Reading a nanobody interface on KaiB

The starting design is a nanobody modelled against KaiB, a circadian clock protein from Pseudomonadota, with all three CDR loops and part of its framework touching the target.

Target sequence: MTSDAAVPIPDPGRYKLCLFVTGSTPRSARAIENMQKICDENLHGRYDLEIIDVYENPEATRDLQIIATPTLVKILPEPLRRIIGDLSDKERVLAGLNLAPVGAAHNRSK

Starting nanobody: QVQLVESGGGLVQAEGSLRLSCLVSGDVGIIFYMGWYRQAPGKQREFVARIFGDGGTEYADSVRGRFTISKDNSKKTLYLQMGSLQPEDTAVYYCRLVSFESYWGQGTQVTVSS

The two are predicted to dock like this:
């Protein structure tokens, strides 16, 4: 099977993101808040973020029994990437999303 | 085990039309999107069109306005309606399904004669 790495990224300025959470817990709320802040500060409207509660999606629940929550999935640009955890480490999240680090990296020094 | 089976390829004259189908079998779980890609001889595989779970679509600039992607969830089938075909559309067309894993069909040949 051909590697997915051969498909070029068509538009690096637009992101489609999905955040999987488990119920209405403080950890879920924190992940949502963290991701919304990261998107607002770094993507400036160049994103679509969908929040999926695995309890309310039976297909995801079966598939996600082997996947920890919270989990962020970058669906676009290709390739698909995922970051597990509550997304509290902004620099790690941005690095995992392969985003330009200018705003995030310089803010870390403070 | 997930399988994707394409059909509908063939030989067609320029300005003609074809409809490709991709039947999905097996239990995938969540589907982030499905799409069509193509590879012409001597070229890299390129994106053609994709459709998301919410029905949103994206197209490569080279096919926008001529091709339409759609799906029928009850039949587990992805479609690509190709109109106004040109010789440069000649390629092997591959169906792709993107879940936590990525699945590809075997491809179907589309040949557009001038």
């Amino acid at each position: 099977m051909t590697s997915d790495a051969a498909v070029p990224i068509p538009d690096p300025g637009r992101y489609k993101l999905c955040l999987f959470v488990t119920g209405s817990t403080p950890r879920s709320a924190r992940a949502i808040e963290n991701m919304q802040k990261i998107c607002d500060e770094n993507l400036h409207g160049r994103y679509d973020l969908e929040i999926i509660d695995v309890y309310e999606n039976p297909e995801a629940t079966r598939d996600l029994q082997i996947i920890a929550t919270p989990t962020l999935v970058k669906i676009l640009p290709e390739p698909l990437r995922r970051i597990i955890g509550d997304l509290s480490d902004k620099e790690r999240v941005l690095a995992g999303l392969n985003l330009a680090p200018v705003g995030a990296a310089h803010n870390r020094s403070k | 085990q997930v399988q994707l089976v394409e059909s509908g390829g063939g030989l067609v004259q320029a300005e003609g039309s074809l409809r490709l189908s991709c039947l999905v079998s097996g239990d995938v779980g969540i589907i982030f999107y499905m799409g069509w890609y193509r590879q012409a001889p001597g070229k890299q595989r390129e994106f053609v069109a994709r459709i998301f779970g919410d029905g949103g679509t994206e197209y490569a600039d080279s096919v926008r306005g001529r091709f339409t992607i759609s799906k029928d969830n009850s039949k587990k089938t992805l479609y690509l309606q190709m109109g106004s075909l040109q010789p440069e559309d000649t390629a092997v067309y591959y169906c792709r399904l993107v879940s936590f894993e990525s699945y590809w069909g075997q491809g179907t040949q589309v040949t557009v004669s001038s």

Every structure and outcome here is a computed prediction that no experiment has verified. Residues are numbered sequentially along each chain, without an antibody numbering scheme.

The binder's I30 and F32 (CDR1) and F100 (CDR3) gather around target F20, on a largely hydrophobic strand surface. Binder Y33 and F52 rest against target L76. Nearby, target E78 forms salt bridges with binder R50 and R96 and a hydrogen bond with framework Y37. Each round changes the working design, the best so far, which is initially this nanobody.

Problem 1. Would you keep the Y33P/F52P variant or drop it?

Solution. Drop it; predicted binding suffers greatly. Y33 in CDR1 lies against target I75 and L76, and F52 in CDR2 against target K16 and L76. With both replaced, the model finds no reliable placement. Proline offers less surface than an aromatic ring and restricts the backbone, and either effect could matter.

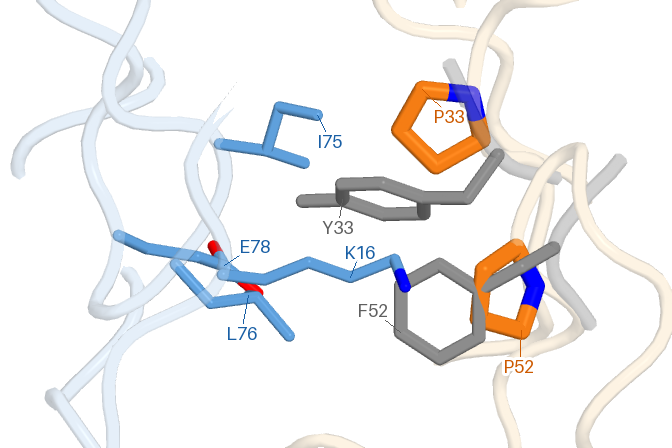
Y33P/F52P near target K16, I75, L76 and E78, with old side chains gray, new ones orange and target residues blue. The close-ups each come from a single predicted structure, whose polar contacts are dashed; the text counts only contacts that most of the models share.

Problem 2. Does Y33G/V98W bind the target less well than the working design?

Solution. Yes, far less well in the prediction, with no dependable pose. Glycine removes the ring covering target I75 and L76. Tryptophan adds bulk in CDR3, where V98 only grazes target L80. Lost packing and crowding are both plausible causes.

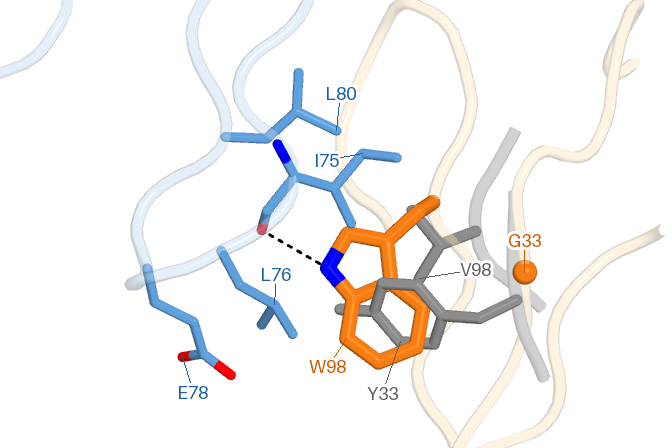
Y33G/V98W beside target I75, L76, E78 and L80.

Problem 3. Is the G29N/F32Y version a better binder than the working design?

Solution. No, it is predicted to be much poorer, and its placement is uncertain. G29 in CDR1 only brushes target E59 and D63, while F32 nestles among target F20, V73, I75 and L80. A hydroxyl may be unwelcome in that oily patch, or the loop may need glycine's flexibility.

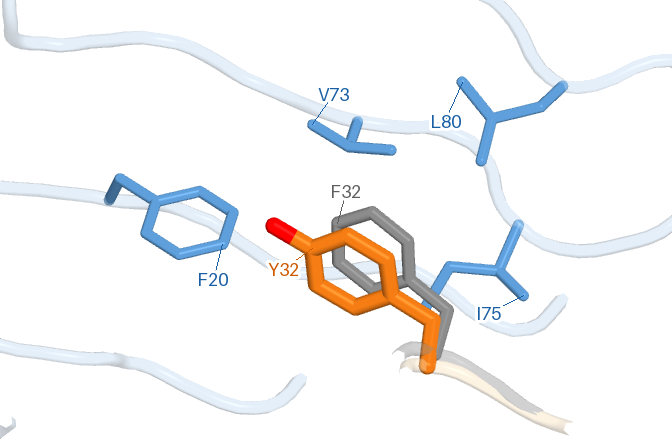
F32Y among target F20, V73, I75 and L80.

Problem 4. Does D54N/F100M leave binding intact?

Solution. Yes, and it improves predicted binding. In CDR2, D54 skims target K16, whereas N54 has no lasting contact. In CDR3, F100 touches target F20, D63, I67 and R82; the flexible M100 keeps F20 and I67 and reaches V73, a wholly hydrophobic set. Binder Y33 also gains a hydrogen bond to target E78. Neither change can take the credit alone, and both enter the working design.

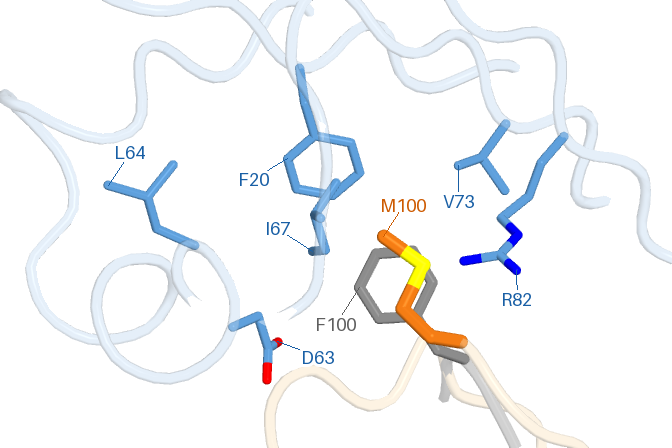
F100M with target F20, D63, I67, V73 and R82.

Problem 5. Should I30E/S99D be kept or dropped?

Solution. Drop it; computed binding falls sharply, and no clear pose emerges. I30 sits against target F20 and A60, with its backbone hydrogen-bonded to target D63. Glutamate would put a negative charge beside that hydrophobic surface and near acidic D63, a likely penalty. S99 in CDR3 scarcely meets target L80, and the effect of its change cannot be separated.

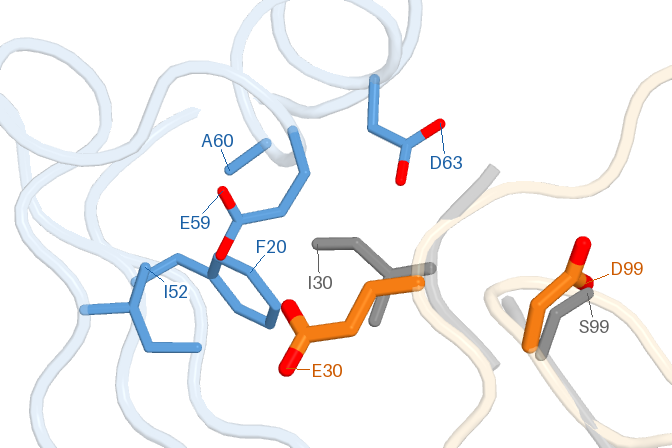
I30E/S99D near target F20, E59, A60 and D63.

Problem 6. Does I30T/F52I/S99R bind less well than the working design?

Solution. Yes, much less well by prediction, with no trustworthy placement. Threonine makes position 30 more polar beside target F20. Isoleucine removes the flat ring lying on target K16 and L76, and arginine brings a long, charged chain where serine hardly reaches target L80. Any of these could contribute.

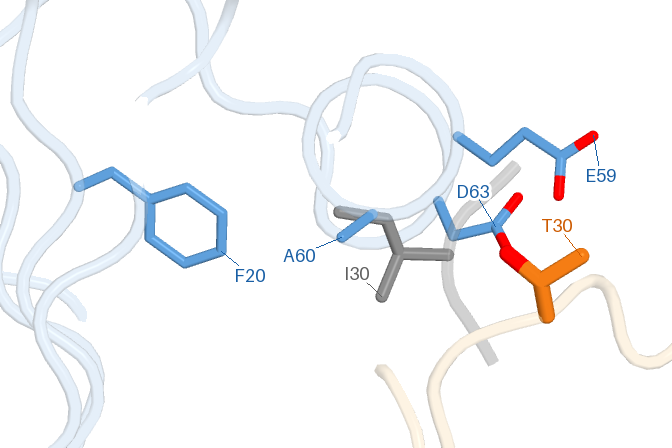
I30T beside target F20, E59, A60 and D63.

Problem 7. Does F32Y/R96L make a better binder than the working design?

Solution. No, the modelled binding is far poorer. Y32 retains phenylalanine's contacts with target F20, V73, I75 and L80. In CDR3, however, L96 only grazes target E78, where arginine makes a salt bridge, and binder M100 loses target V73. The missing charge pair is the most visible explanation, although the added hydroxyl may also carry a cost.

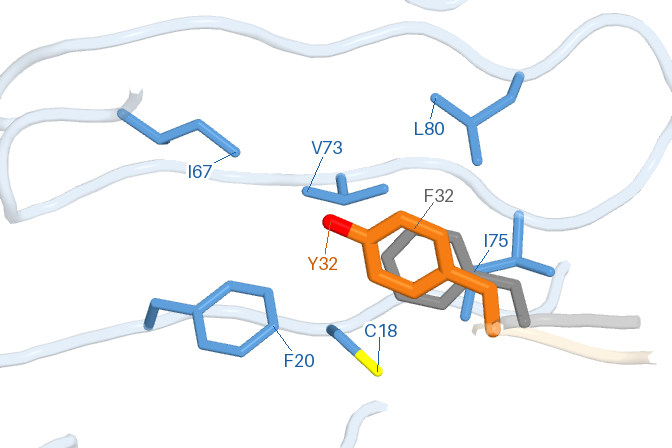
F32Y with target C18, F20, V73, I75 and L80.

Problem 8. Does I30L/F32L leave binding intact?

Solution. No, predicted binding is badly impaired, and the model cannot settle on a pose. Both original CDR1 side chains press on target F20. Leucine keeps them hydrophobic, but shifts the branch point at 30 and removes the ring at 32. This suggests that shape matters here as well as oiliness.

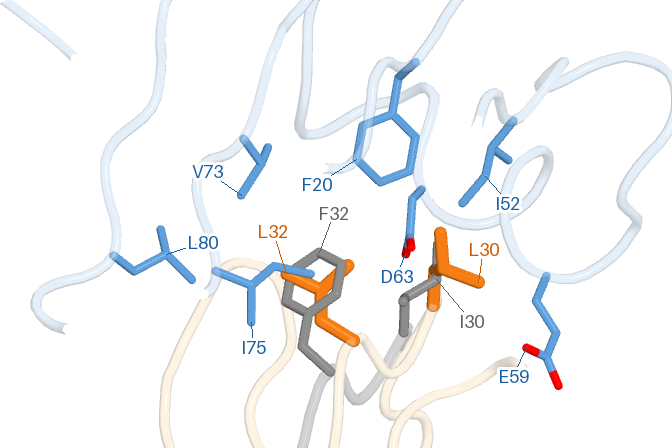
I30L/F32L near target F20, D63, V73, I75 and L80.

Problem 9. Would you keep E58L or drop it?

Solution. Drop it; expected binding suffers heavily, with no reliable pose. E58 in CDR2 makes only glancing contact with target L76, so the contacts do not explain this loss. The glutamate may instead support the binder's own structure or charge balance.

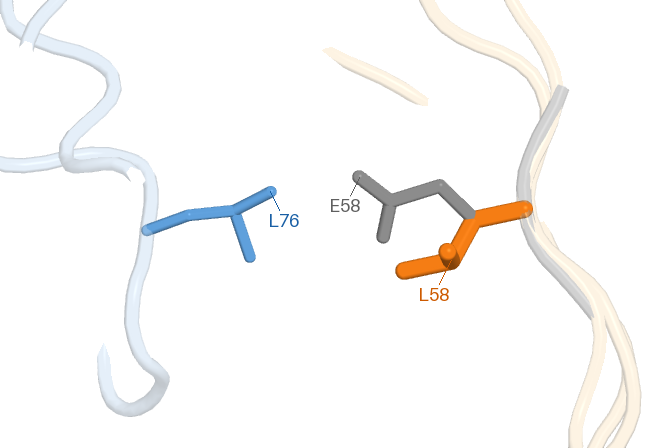
E58L beside target L76.

Problem 10. Does I30V/F32S/F52D bind less well than the working design?

Solution. Yes, far less well in the model, which leaves its position unresolved. Valine trims the side chain next to target F20 and A60. Serine removes the ring that spans target F20, V73, I75 and L80, and aspartate replaces the ring on target L76 with a charge. Losing both aromatics probably outweighs the modest trim.

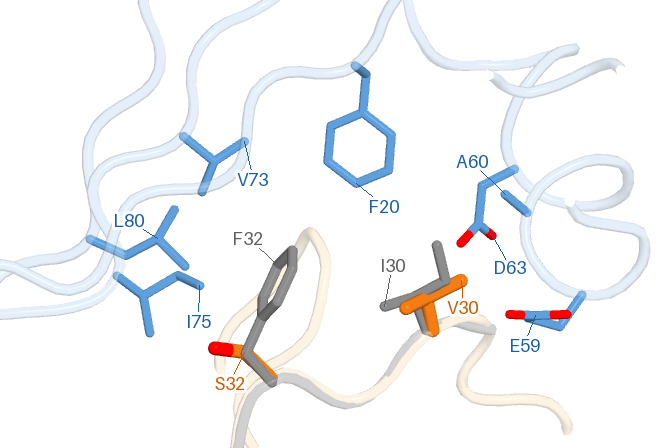
I30V/F32S near target F20, A60, V73, I75 and L80.

Problem 11. Is E58I/S99L a better binder than the working design?

Solution. No, it is computed to be much poorer and has no convincing placement. Binder E58 and S99 only skim target L76 and L80, respectively, so lost contacts explain little. Together with round 9, this suggests that hydrophobic replacements suit position 58 poorly, even with a target leucine nearby.

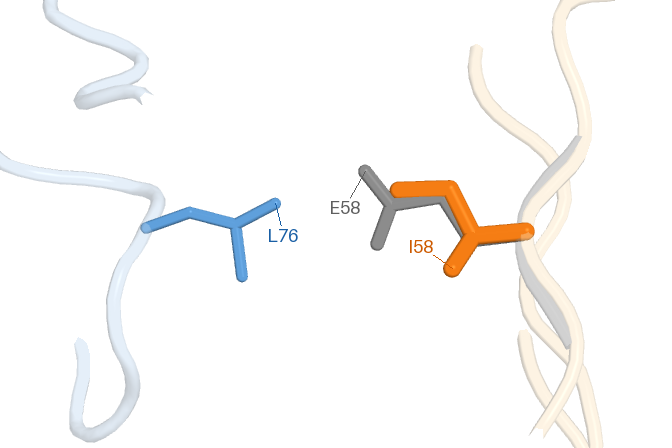
E58I beside target L76.

Problem 12. Does N54S/M100F leave binding intact?

Solution. Yes, predicted binding is essentially untouched. Like asparagine, S54 makes no persistent contact. F100 keeps methionine's contacts with target F20, I67 and V73 and adds R82, while binder V98 settles against target L80. Either hydrophobic side chain seems acceptable at 100, which cautions against crediting methionine alone for round 4. The working design retains N54 and M100.

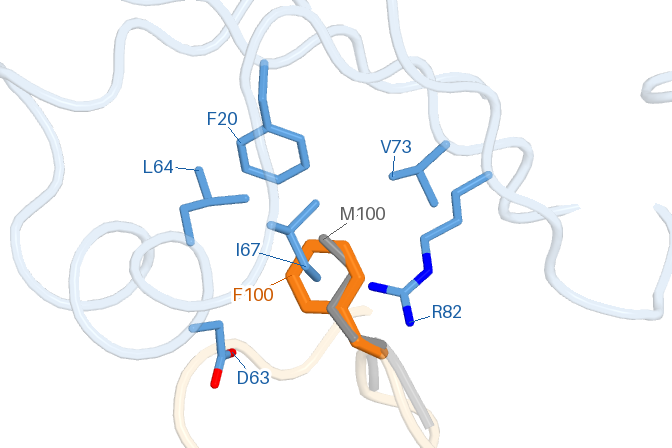
M100F with target F20, I67, V73 and R82.

Problem 13. Should G29R/F32D/Y33V be kept or dropped?

Solution. Drop it; predicted binding is far weaker, with no dependable pose. Arginine adds bulk where G29 brushes target D63. Aspartate puts a charge into the hydrophobic patch around target F20 and V73. Valine gives up the tyrosine ring on target I75 and L76, along with its hydrogen bond to E78. Stripping CDR1 of both rings is a likely cause.

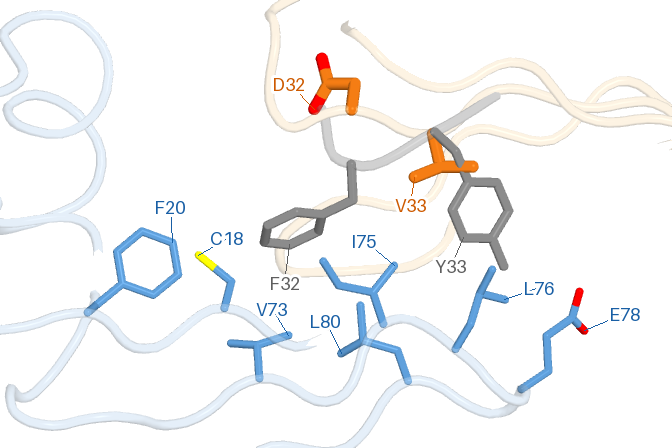
F32D/Y33V near target F20, V73, I75, L76 and E78.

Problem 14. Does G29Q/Y33F bind less well than the working design?

Solution. No, it is predicted to bind about as well. Q29 rests on the target helix at R62 and D63 and hydrogen-bonds to R62, a reach that glycine lacks. F33 keeps target I75 but loses L76 and the hydrogen bond to E78, while binder F32 gains target C18. Gains and losses may cancel, and neither change is carried forward.

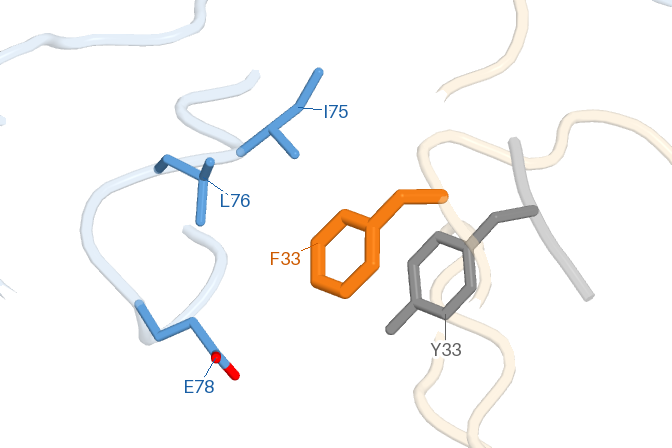
Y33F beside target I75, L76 and E78.

Problem 15. Is the M100Y version a better binder than the working design?

Solution. Yes, it is predicted to be the better binder. Y100 keeps target I67 and V73, gives up F20, and lies against R82, to which its backbone hydrogen-bonds. A ring with a polar tip plausibly suits this border between hydrophobic and charged surface.

Elsewhere, the binder's D27 backbone bonds to target R62, binder I30 gains target I52, and binder F32 trades target L80 for C18. Binder Y33 loses its bond to target E78. The gain belongs to this single change, though it may act partly through these shifts. Y100 joins the working design.

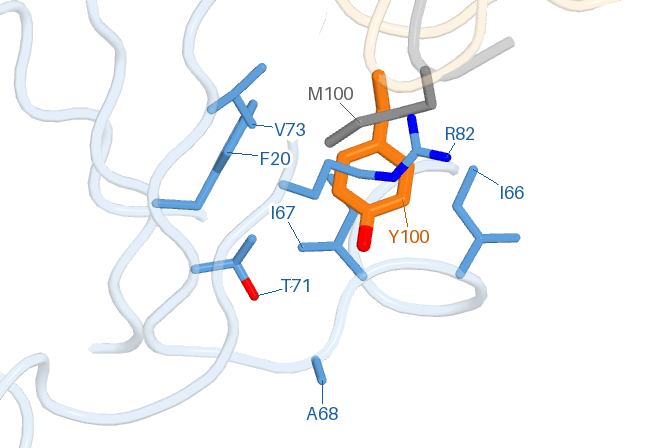
M100Y with target F20, I67, V73 and R82.

Problem 16. Does I30V/S99D/S102D leave binding intact?

Solution. Yes, and computed binding improves. V30 keeps isoleucine's contacts with target I52 and A60 and the backbone bond to D63, and adds E59. In CDR3, both serines only graze target L80; now D99 forms a salt bridge with target R62, and D102 rests against L80. The new charge pair is an appealing explanation, but no variant isolates it. I30V and S99D each appear in an earlier losing combination, so a poor combination need not condemn all its members. All three changes are kept.

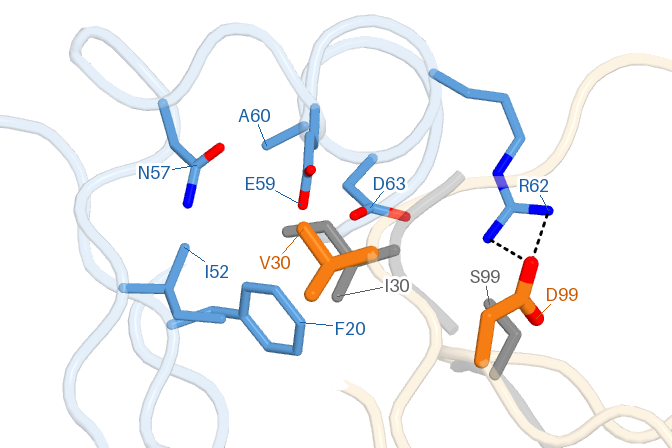
I30V/S99D with target I52, E59, A60, R62 and D63.

This variant is the best overall and is predicted to bind far better than the start, with a confidently modelled interface. It differs from the start by I30V/D54N/S99D/F100Y/S102D.

Final nanobody: QVQLVESGGGLVQAEGSLRLSCLVSGDVGVIFYMGWYRQAPGKQREFVARIFGNGGTEYADSVRGRFTISKDNSKKTLYLQMGSLQPEDTAVYYCRLVDYEDYWGQGTQVTVSS

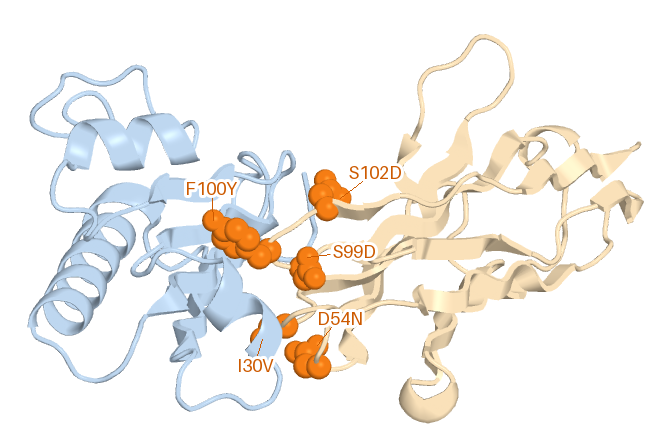
The whole final complex, with the target pale blue, the binder pale orange and side chains that differ from the start as orange spheres.

The predictions favor aromatic cover for KaiB's hydrophobic strands. Binder F32 lies over target C18, F20, V73 and I75, while binder Y33 and F52 share target L76. At binder position 100, tyrosine does best among the residues tried, meeting target I67, V73 and R82. Position 30 appears to suit a branched hydrophobic residue, valine or isoleucine, with its backbone bonded to target D63.

Around this core, the predictions favor complementary charges. Binder R50 and R96 pair with target E78, supported by binder Y37. Binder D99 pairs with target R62, which also hydrogen-bonds to binder Y103.

They disfavor variants that remove the rings at binder positions 32, 33 or 52, make position 30 polar, or give up R96, though these changes are tested only in combinations. They also disfavor a hydrophobic residue in place of binder E58, however little that glutamate touches the target.